Client: What is the target, and where does the binder sit?

Consultant: It is a DUF86 domain-containing protein from Brevundimonas, possibly a single domain of it. The binder, a nanobody, sits on a mostly helical surface that mixes hydrophobic and charged side chains. Every structure and binding effect here is computed, not measured.

Client: The target sequence is: MSDEADANLIAEILDAAGRVKSYIATEGREGFMRQTQVYDAVCMNLLRTGECARFLSDGIKTRLPDIPWLDIVNLRNRVAHSYETLKPDVLWLIASISLPELDQALRSLDDV

The starting nanobody is: QVQLVESGGALVQPGGSLRLSCAASGRIRSIFLMRWYRQAPGKEREWVAYIVRLFNATLYEDSVKGRFTISRDDARNTVYLQMNSLKPEDTAVYYCAADVWYGGEDYEYWGQGTQVTVSS

This is the structural model for those sequences.
Amino acid sequence: MSDEADANLIAEILDAAGRVKSYIATEGREGFMRQTQVYDAVCMNLLRTGECARFLSDGIKTRLPDIPWLDIVNLRNRVAHSYETLKPDVLWLIASISLPELDQALRSLDDV
Amino acid sequence: QVQLVESGGALVQPGGSLRLSCAASGRIRSIFLMRWYRQAPGKEREWVAYIVRLFNATLYEDSVKGRFTISRDDARNTVYLQMNSLKPEDTAVYYCAADVWYGGEDYEYWGQGTQVTVSS
């Protein structure tokens, strides 16, 4: 695994997080809950996040040991395989609180 | 294979505080989502608070925001609901539920409930 590959994966996660932030800031919780298009767009970007996290090297993951990498990877599996049983309240919580914290943690690598 | 047991329900005066516990058999770290619900007499069960393992993110129903706090203690395999500034409207049977994500599956478990009564 290369430093360039990890950098590209991190950039992808940050892009996905930024899109989710934009969508929910524009539409709010009500828009997320009522508009299938908003819900699907958020879920797709959560899937992107988990997929990229799956391929991040151990070198990155050990630098951020407080990040729950297994949970993030499992998020991808939930969206991909169990979409019809997802709980919108849980996805809202992940999108509105958990994902911004992941974004912040990844950006801290650039500051260190 | 998670079993949930709630405790801590009691009779309290308005303005009082209680801490409910939900003890899980099994490792709480394998539990992705813990939820508290409540059901008042003659009403439908309603959600109260969620806590997700991802950064311990929390969500509260509007009527309890600022008064209730959900938290986890991994060492004890226990989730708590700290209830402050209790009102008669908080009178209900409180239930905990857990979701375990394993191999792409979501396994849901429920406790039996604990009674909270807020009255003068």

Numbering runs sequentially along each chain, without an antibody scheme. Replacements are always in the binder, and the residues they contact are the target's.

Take L54I with W101F. In CDR2, Leu54 touches target Pro68, Asp71, Ile72, Ile94 and Ser98, with a backbone hydrogen bond to Ser98. In CDR3, Trp101 lies against Asn74, Leu75 and Arg78. Does this variant bind more tightly or more loosely than the start?

Consultant: Far more loosely, by prediction. No reliable pose emerges, so contacts cannot explain why. The start remains the incumbent, our best design so far.

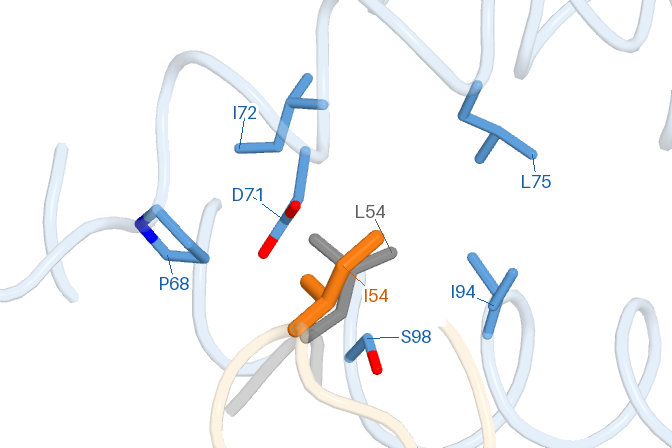
L54I beside target Pro68, Ile72 and Ser98, with the old side chain gray, the new one orange and target residues blue. Each close-up shows one of several predicted models, with close polar atoms joined by dashes; the description keeps to bonds found in a majority of the models.

Client: Binder Phe55 nestles against target Ile67, Pro68, Ser98, Glu101 and Leu102. Would F55G, together with W101Y beside Arg78, disrupt binding?

Consultant: Yes, predicted binding is badly disrupted, with no dependable placement. Glycine may leave that largely hydrophobic patch uncovered, although the tyrosine could contribute too.

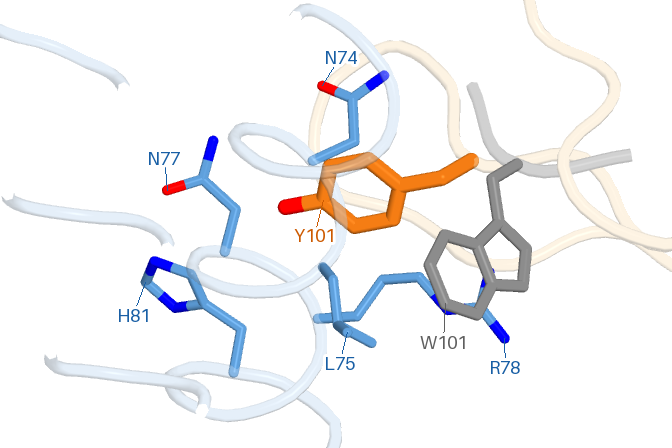
W101Y near target Asn74, Leu75 and Arg78.

Client: Binder Ala57 rests on target Leu93 and Ile97. Does A57P, combined with W101F, compromise binding relative to the incumbent?

Consultant: No, it is a predicted improvement, and both replacements carry forward. Pro57 keeps the same partners, while Phe101 touches Asn77 and Arg78. Binder Val52 gains target Val90 and Ile94, as binder Phe32 and Leu54 lose Ile94. Proline may stiffen CDR2 in a useful shape, but neither replacement is tested alone.

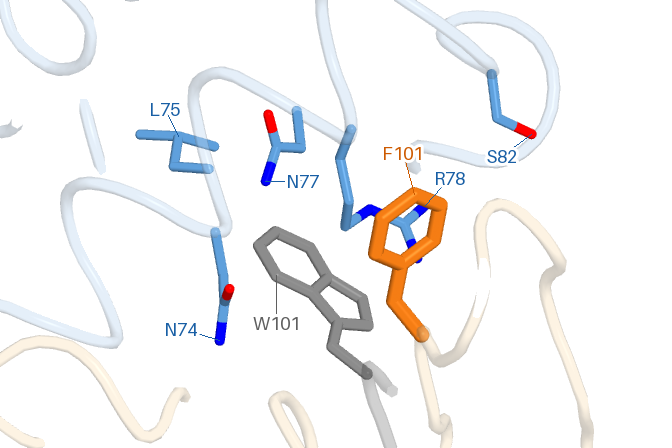
W101F near target Asn74, Asn77 and Arg78.

Client: Binder Asp106 now forms a salt bridge with target Arg78 and hydrogen bonds with Ser82 and Thr85, while Leu54 still sits by Ile72 and Ser98. How is binding affected by L54I with D106P?

Consultant: Very negatively, in the prediction, and the complex is too uncertain to interpret. Proline cannot supply aspartate's charge or side-chain hydrogen bonds, which is one plausible cost.

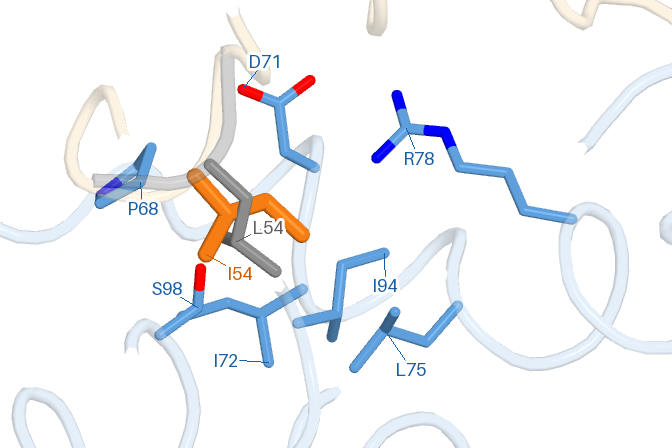
L54I among target Pro68, Asp71, Ile72 and Ser98.

Client: Binder Tyr102 has no consistent target contact. Does Y102S, paired with D106P at the Arg78 salt bridge, make binding tighter or looser?

Consultant: Much looser, as modelled, with no trustworthy pose. D106P is common to this variant and the previous one, which casts suspicion on it, though Tyr102 might support the loop internally.

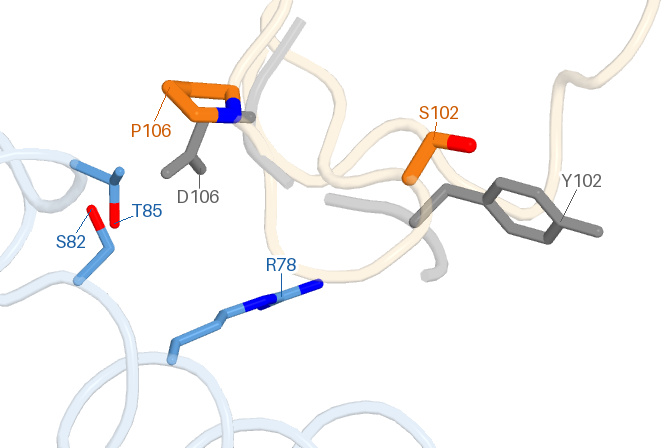
D106P and Y102S with target Arg78, Ser82 and Thr85.

Client: Binder Phe55 covers the patch around target Ile67 and Leu102, and Thr58 only grazes Leu93. Would F55W with T58V disrupt binding?

Consultant: Yes, severe disruption is predicted, leaving no clear arrangement. Tryptophan may be too bulky for that patch, or valine may disturb the loop by removing a hydroxyl.

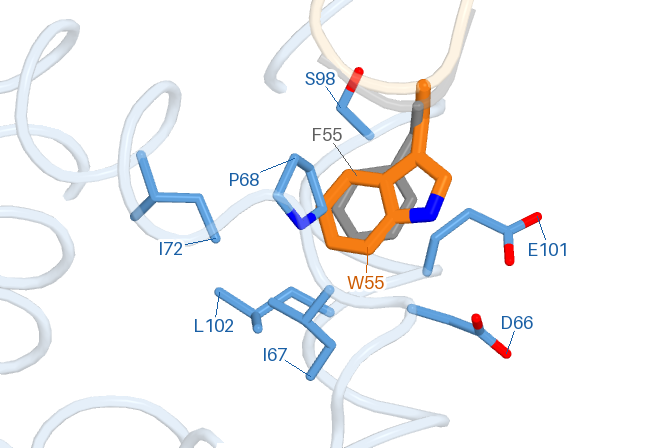
F55W beside target Ile67, Pro68, Glu101 and Leu102.

Client: Does T58N with D106E compromise binding? These change the light contact with target Leu93 and the salt bridge to Arg78.

Consultant: Yes, computed binding suffers greatly, and no credible pose remains. Glutamate keeps the charge but adds a carbon, so reach may matter at 106, unless the asparagine is responsible.

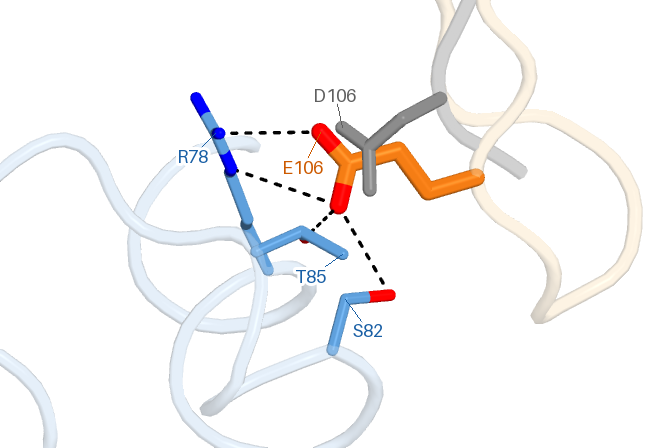
D106E near target Arg78, Ser82 and Thr85.

Client: In CDR1, binder Arg35 lies against target Lys87, positive beside positive. How is binding affected by R35P together with F55L at the Ile67 patch?

Consultant: Negatively, according to the prediction. Pro35 makes no lasting contact, and Leu55 keeps only Pro68 and Ser98, though binder Tyr50 gains target Val90. Lost packing, or proline straining the backbone, may outweigh any relief from charge repulsion.

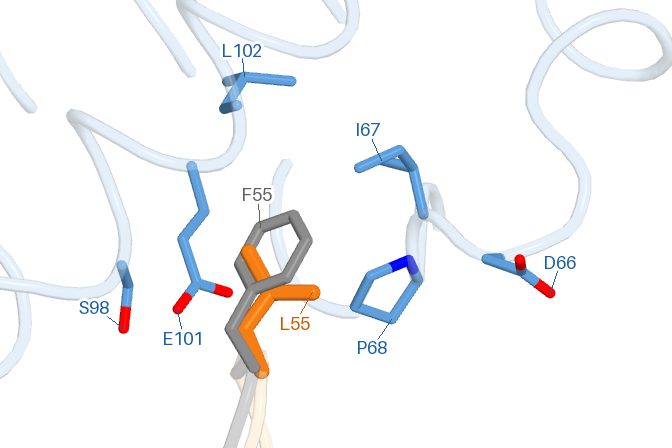
F55L beside target Ile67, Pro68, Ser98 and Leu102.

Client: Binder Pro57 touches target Leu93 and Ile97, and Phe101 touches Asn77 and Arg78. Does the P57A, F101Y variant bind more tightly or more loosely than the incumbent?

Consultant: More loosely, by prediction. Ala57 keeps both partners, but Tyr101 retains only Arg78, and binder Val52 loses target Val90 and Ile94. Those Val52 contacts come and go with proline, which suggests that it shapes the loop, although position 101 changes each time too.

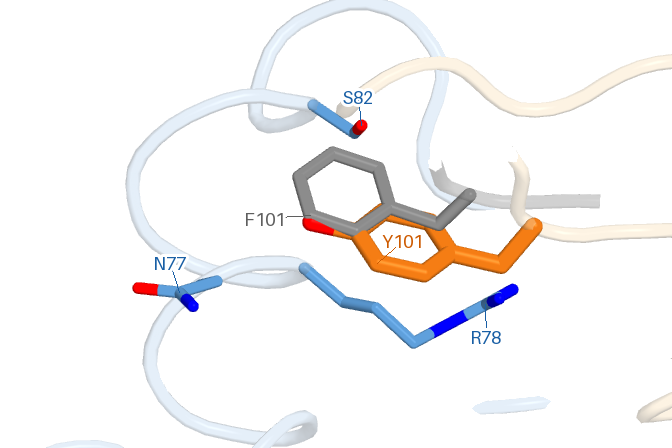
F101Y near target Asn77, Arg78 and Ser82.

Client: Would F55P with P57R disrupt binding? Between them, the old residues cover target Pro68, Leu93, Ile97 and their neighbours.

Consultant: Yes, modelled binding falls sharply, without a settled pose. Removing an aromatic ring and putting a charge against hydrophobic side chains could both hurt.

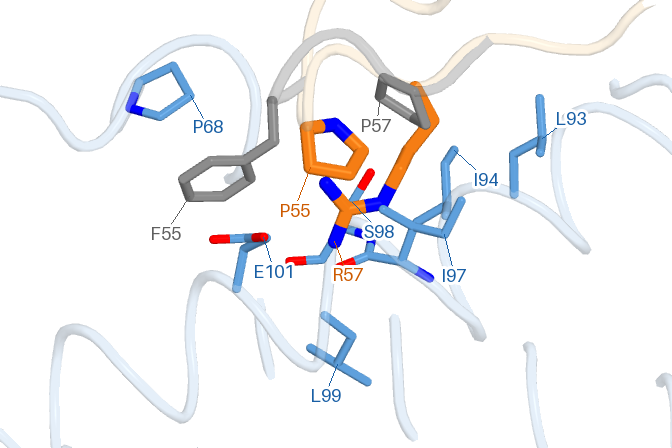
F55P and P57R laid onto the earlier design's pose, near target Pro68, Leu93 and Ile97.

Client: Binder Leu33 contacts target Val90. Does L33I, with P57F beside Leu93 and Ile97, compromise binding?

Consultant: Yes, heavily, in the prediction, and the placement is unreliable. Both replacements are hydrophobic, so shape seems the likelier problem, perhaps too large a ring at 57.

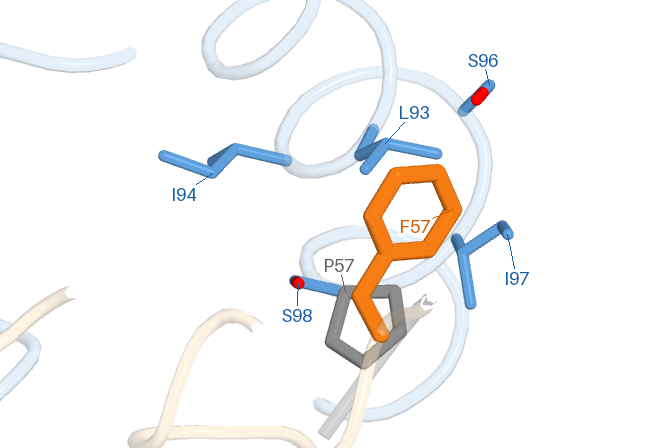
P57F laid onto the earlier design's pose, near target Leu93 and Ile97.

Client: How is binding affected by P57T with D106N, at the contacts with target Ile97 and Arg78?

Consultant: The expected effect is strongly negative, with no pose firm enough to read. Asparagine has roughly aspartate's shape without its charge, and threonine lacks proline's backbone constraint. Either difference could matter.

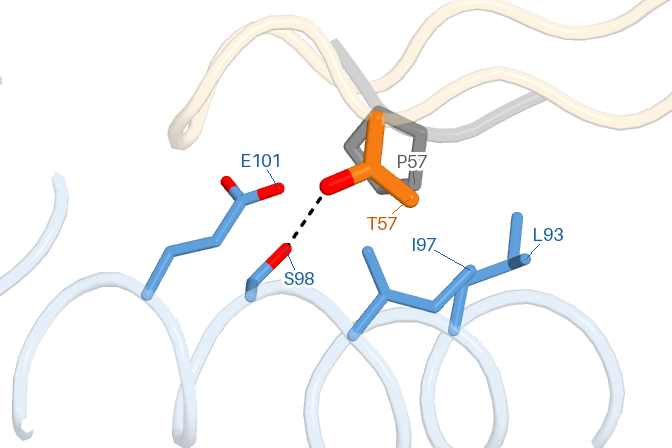
P57T beside target Leu93 and Ile97.

Client: At those same two contacts, do P57Y and D106Y give tighter or looser binding?

Consultant: Far looser binding is predicted, again without a dependable complex. Two large rings may crowd the interface, and tyrosine cannot replace the salt bridge.

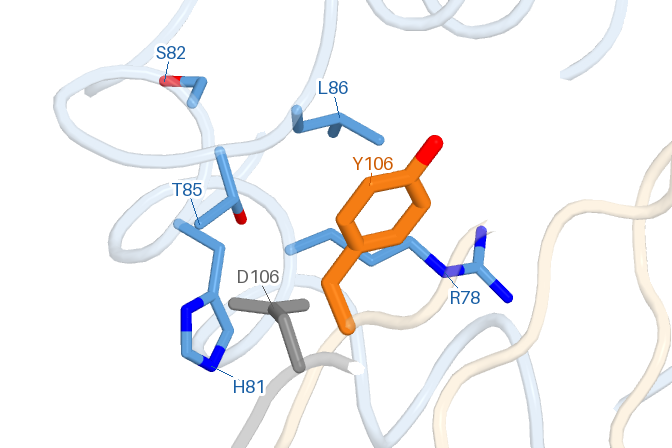
D106Y near target Arg78, Ser82 and Thr85.

Client: Binder Leu33 leans on target Val90, and Arg53 forms a salt bridge with Asp71. Would L33D with R53K disrupt binding?

Consultant: No, predicted binding is enhanced, and this becomes the incumbent. Lys53 preserves the salt bridge. Asp33 only brushes Val90, while binder Phe32 gains target Leu75, Val90 and Ile94. A smaller neighbour may let that ring settle in, and an acid may suit the nearby target Arg78 and Lys87, but the credit belongs to the pair.

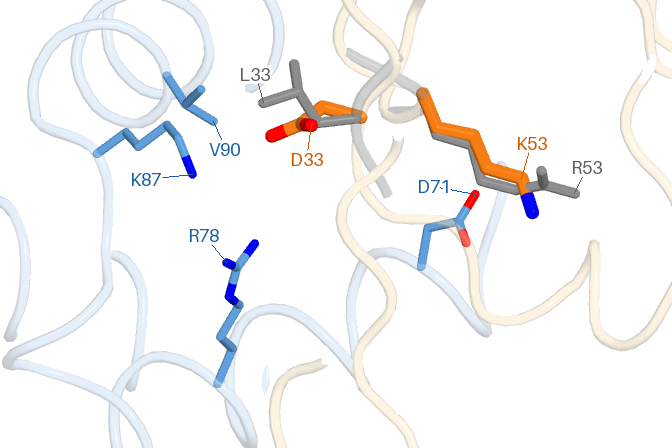
R53K and L33D with target Asp71, Arg78, Lys87 and Val90.

Client: Binder Arg35 still sits near the like charge of target Lys87, and Pro57 against Leu93 and Ile97. Does R35Q with P57Y compromise binding?

Consultant: Yes, the computed loss is large, and no convincing pose appears. Removing repulsion ought to help, so the bulky tyrosine is the likelier cause, though that is an inference.

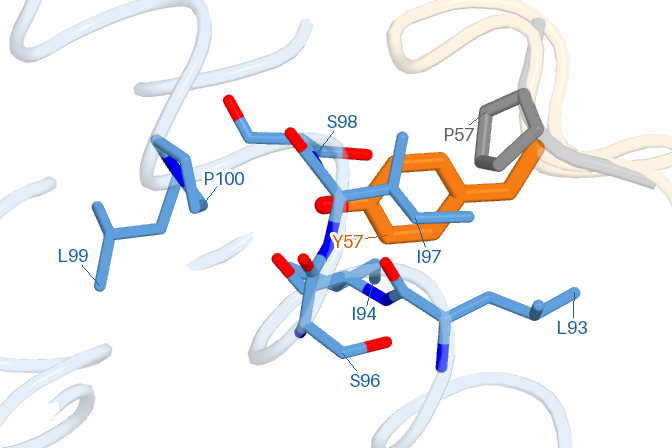
P57Y laid onto the earlier design's pose, near target Leu93, Ser96 and Ile97.

Client: Binder Leu54 touches target Pro68, Asp71, Ile72 and Ser98, and Phe101 touches Asn77 and Arg78. How is binding affected by L54I with F101I?

Consultant: Positively, by prediction, so both join the incumbent. Ile54 keeps those partners and the backbone hydrogen bond, and adds Leu75. Ile101 shifts to Leu70, Asp71 and Asn74. Binder Arg29 now reaches target Leu70, and binder Ser30 hydrogen-bonds to Asp71, although a few contacts lapse, including binder Phe55 with Pro68. Since L54I also appears in two much poorer variants, its effect probably depends on the surrounding residues, or F101I supplies the gain.

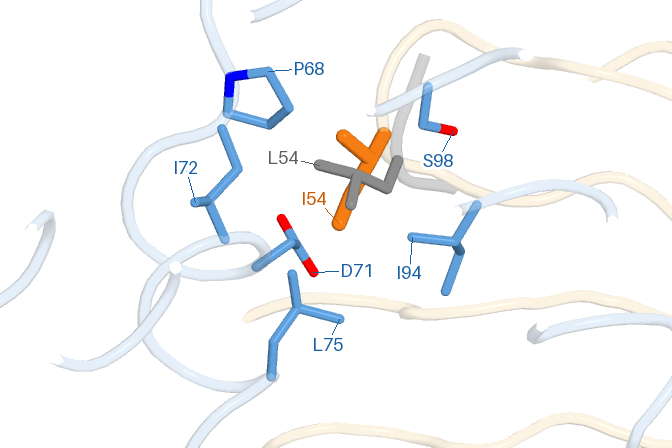
L54I among target Pro68, Ile72, Leu75 and Ser98.

Client: Binder Asp99 forms salt bridges with target Arg78 and Lys87. With D99Q, plus P57N beside Leu93 and Ile97, is binding tighter or looser?

Consultant: Much looser, as modelled, and the pose is uncertain. Neutral glutamine cannot form those bridges, and polar asparagine probably suits the hydrophobic contact poorly.

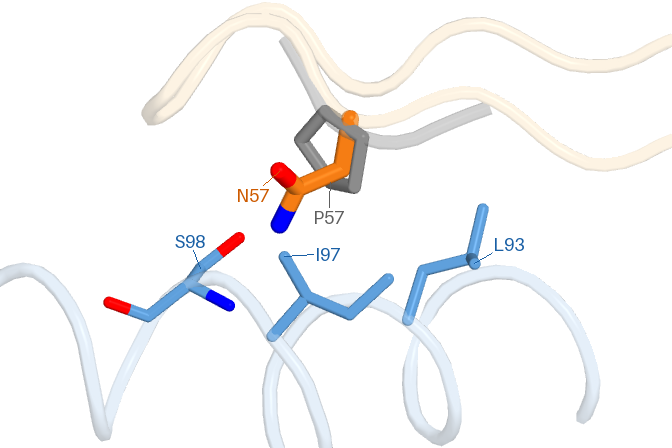
P57N laid onto the earlier design's pose, near target Leu93, Ile97 and Ser98.

Client: Would R29S with D99T disrupt binding? Binder Arg29 rests on target Leu70, and Asp99 pairs with Arg78 and Lys87.

Consultant: Yes, predicted binding drops steeply. Ser29 has no stable partner, Thr99 merely skims Arg78, and binder Ser30 loses its hydrogen bond to target Asp71. A few new contacts, such as binder Ile101 with Arg78, apparently cannot offset the missing salt bridges and CDR1 contacts.

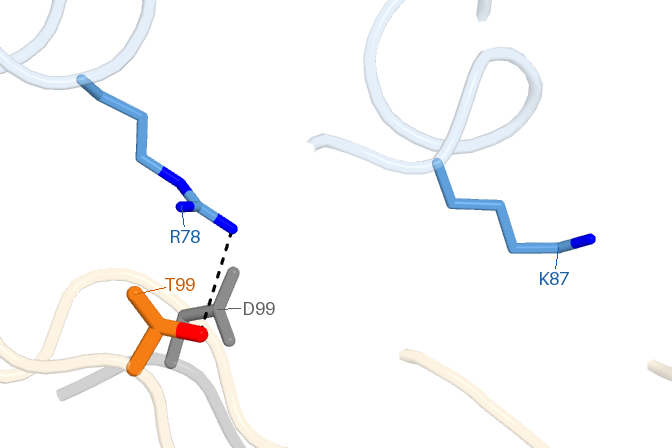
D99T with target Arg78 and Lys87.

Client: Which design is best overall?

Consultant: The one carrying L33D, R53K, L54I, A57P and W101I. It is predicted to bind far better than the start, with a confidently modelled interface. Its sequence is: QVQLVESGGALVQPGGSLRLSCAASGRIRSIFDMRWYRQAPGKEREWVAYIVKIFNPTLYEDSVKGRFTISRDDARNTVYLQMNSLKPEDTAVYYCAADVIYGGEDYEYWGQGTQVTVSS

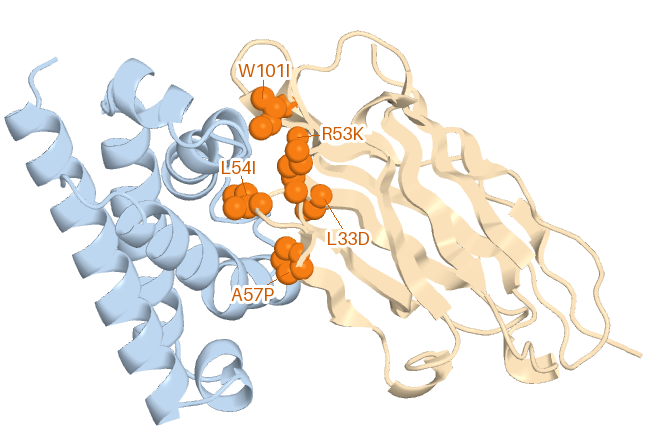
The whole final complex, with the target pale blue, the binder pale orange and side chains that differ from the start as orange spheres.

Client: What does this target want from a binder?

Consultant: The predictions favor a closely fitted hydrophobic CDR2. Binder Val52 and Pro57 cover the target helix from Val90 to Ile97, Ile54 meets Ile72 and Leu75, and Phe55 reaches Ile67 and Leu102. Binder Phe32 and Ile101 extend that packing. They also favor complementary charges around it: a positive residue at binder 53 for target Asp71, and aspartates at 99 and 106 for target Arg78, with Asp99 also reaching Lys87.

They argue against replacing either aspartate, resizing Phe55, or putting bulky or polar side chains at 57. Because every variant changes two residues, these preferences are best supported in the combinations described.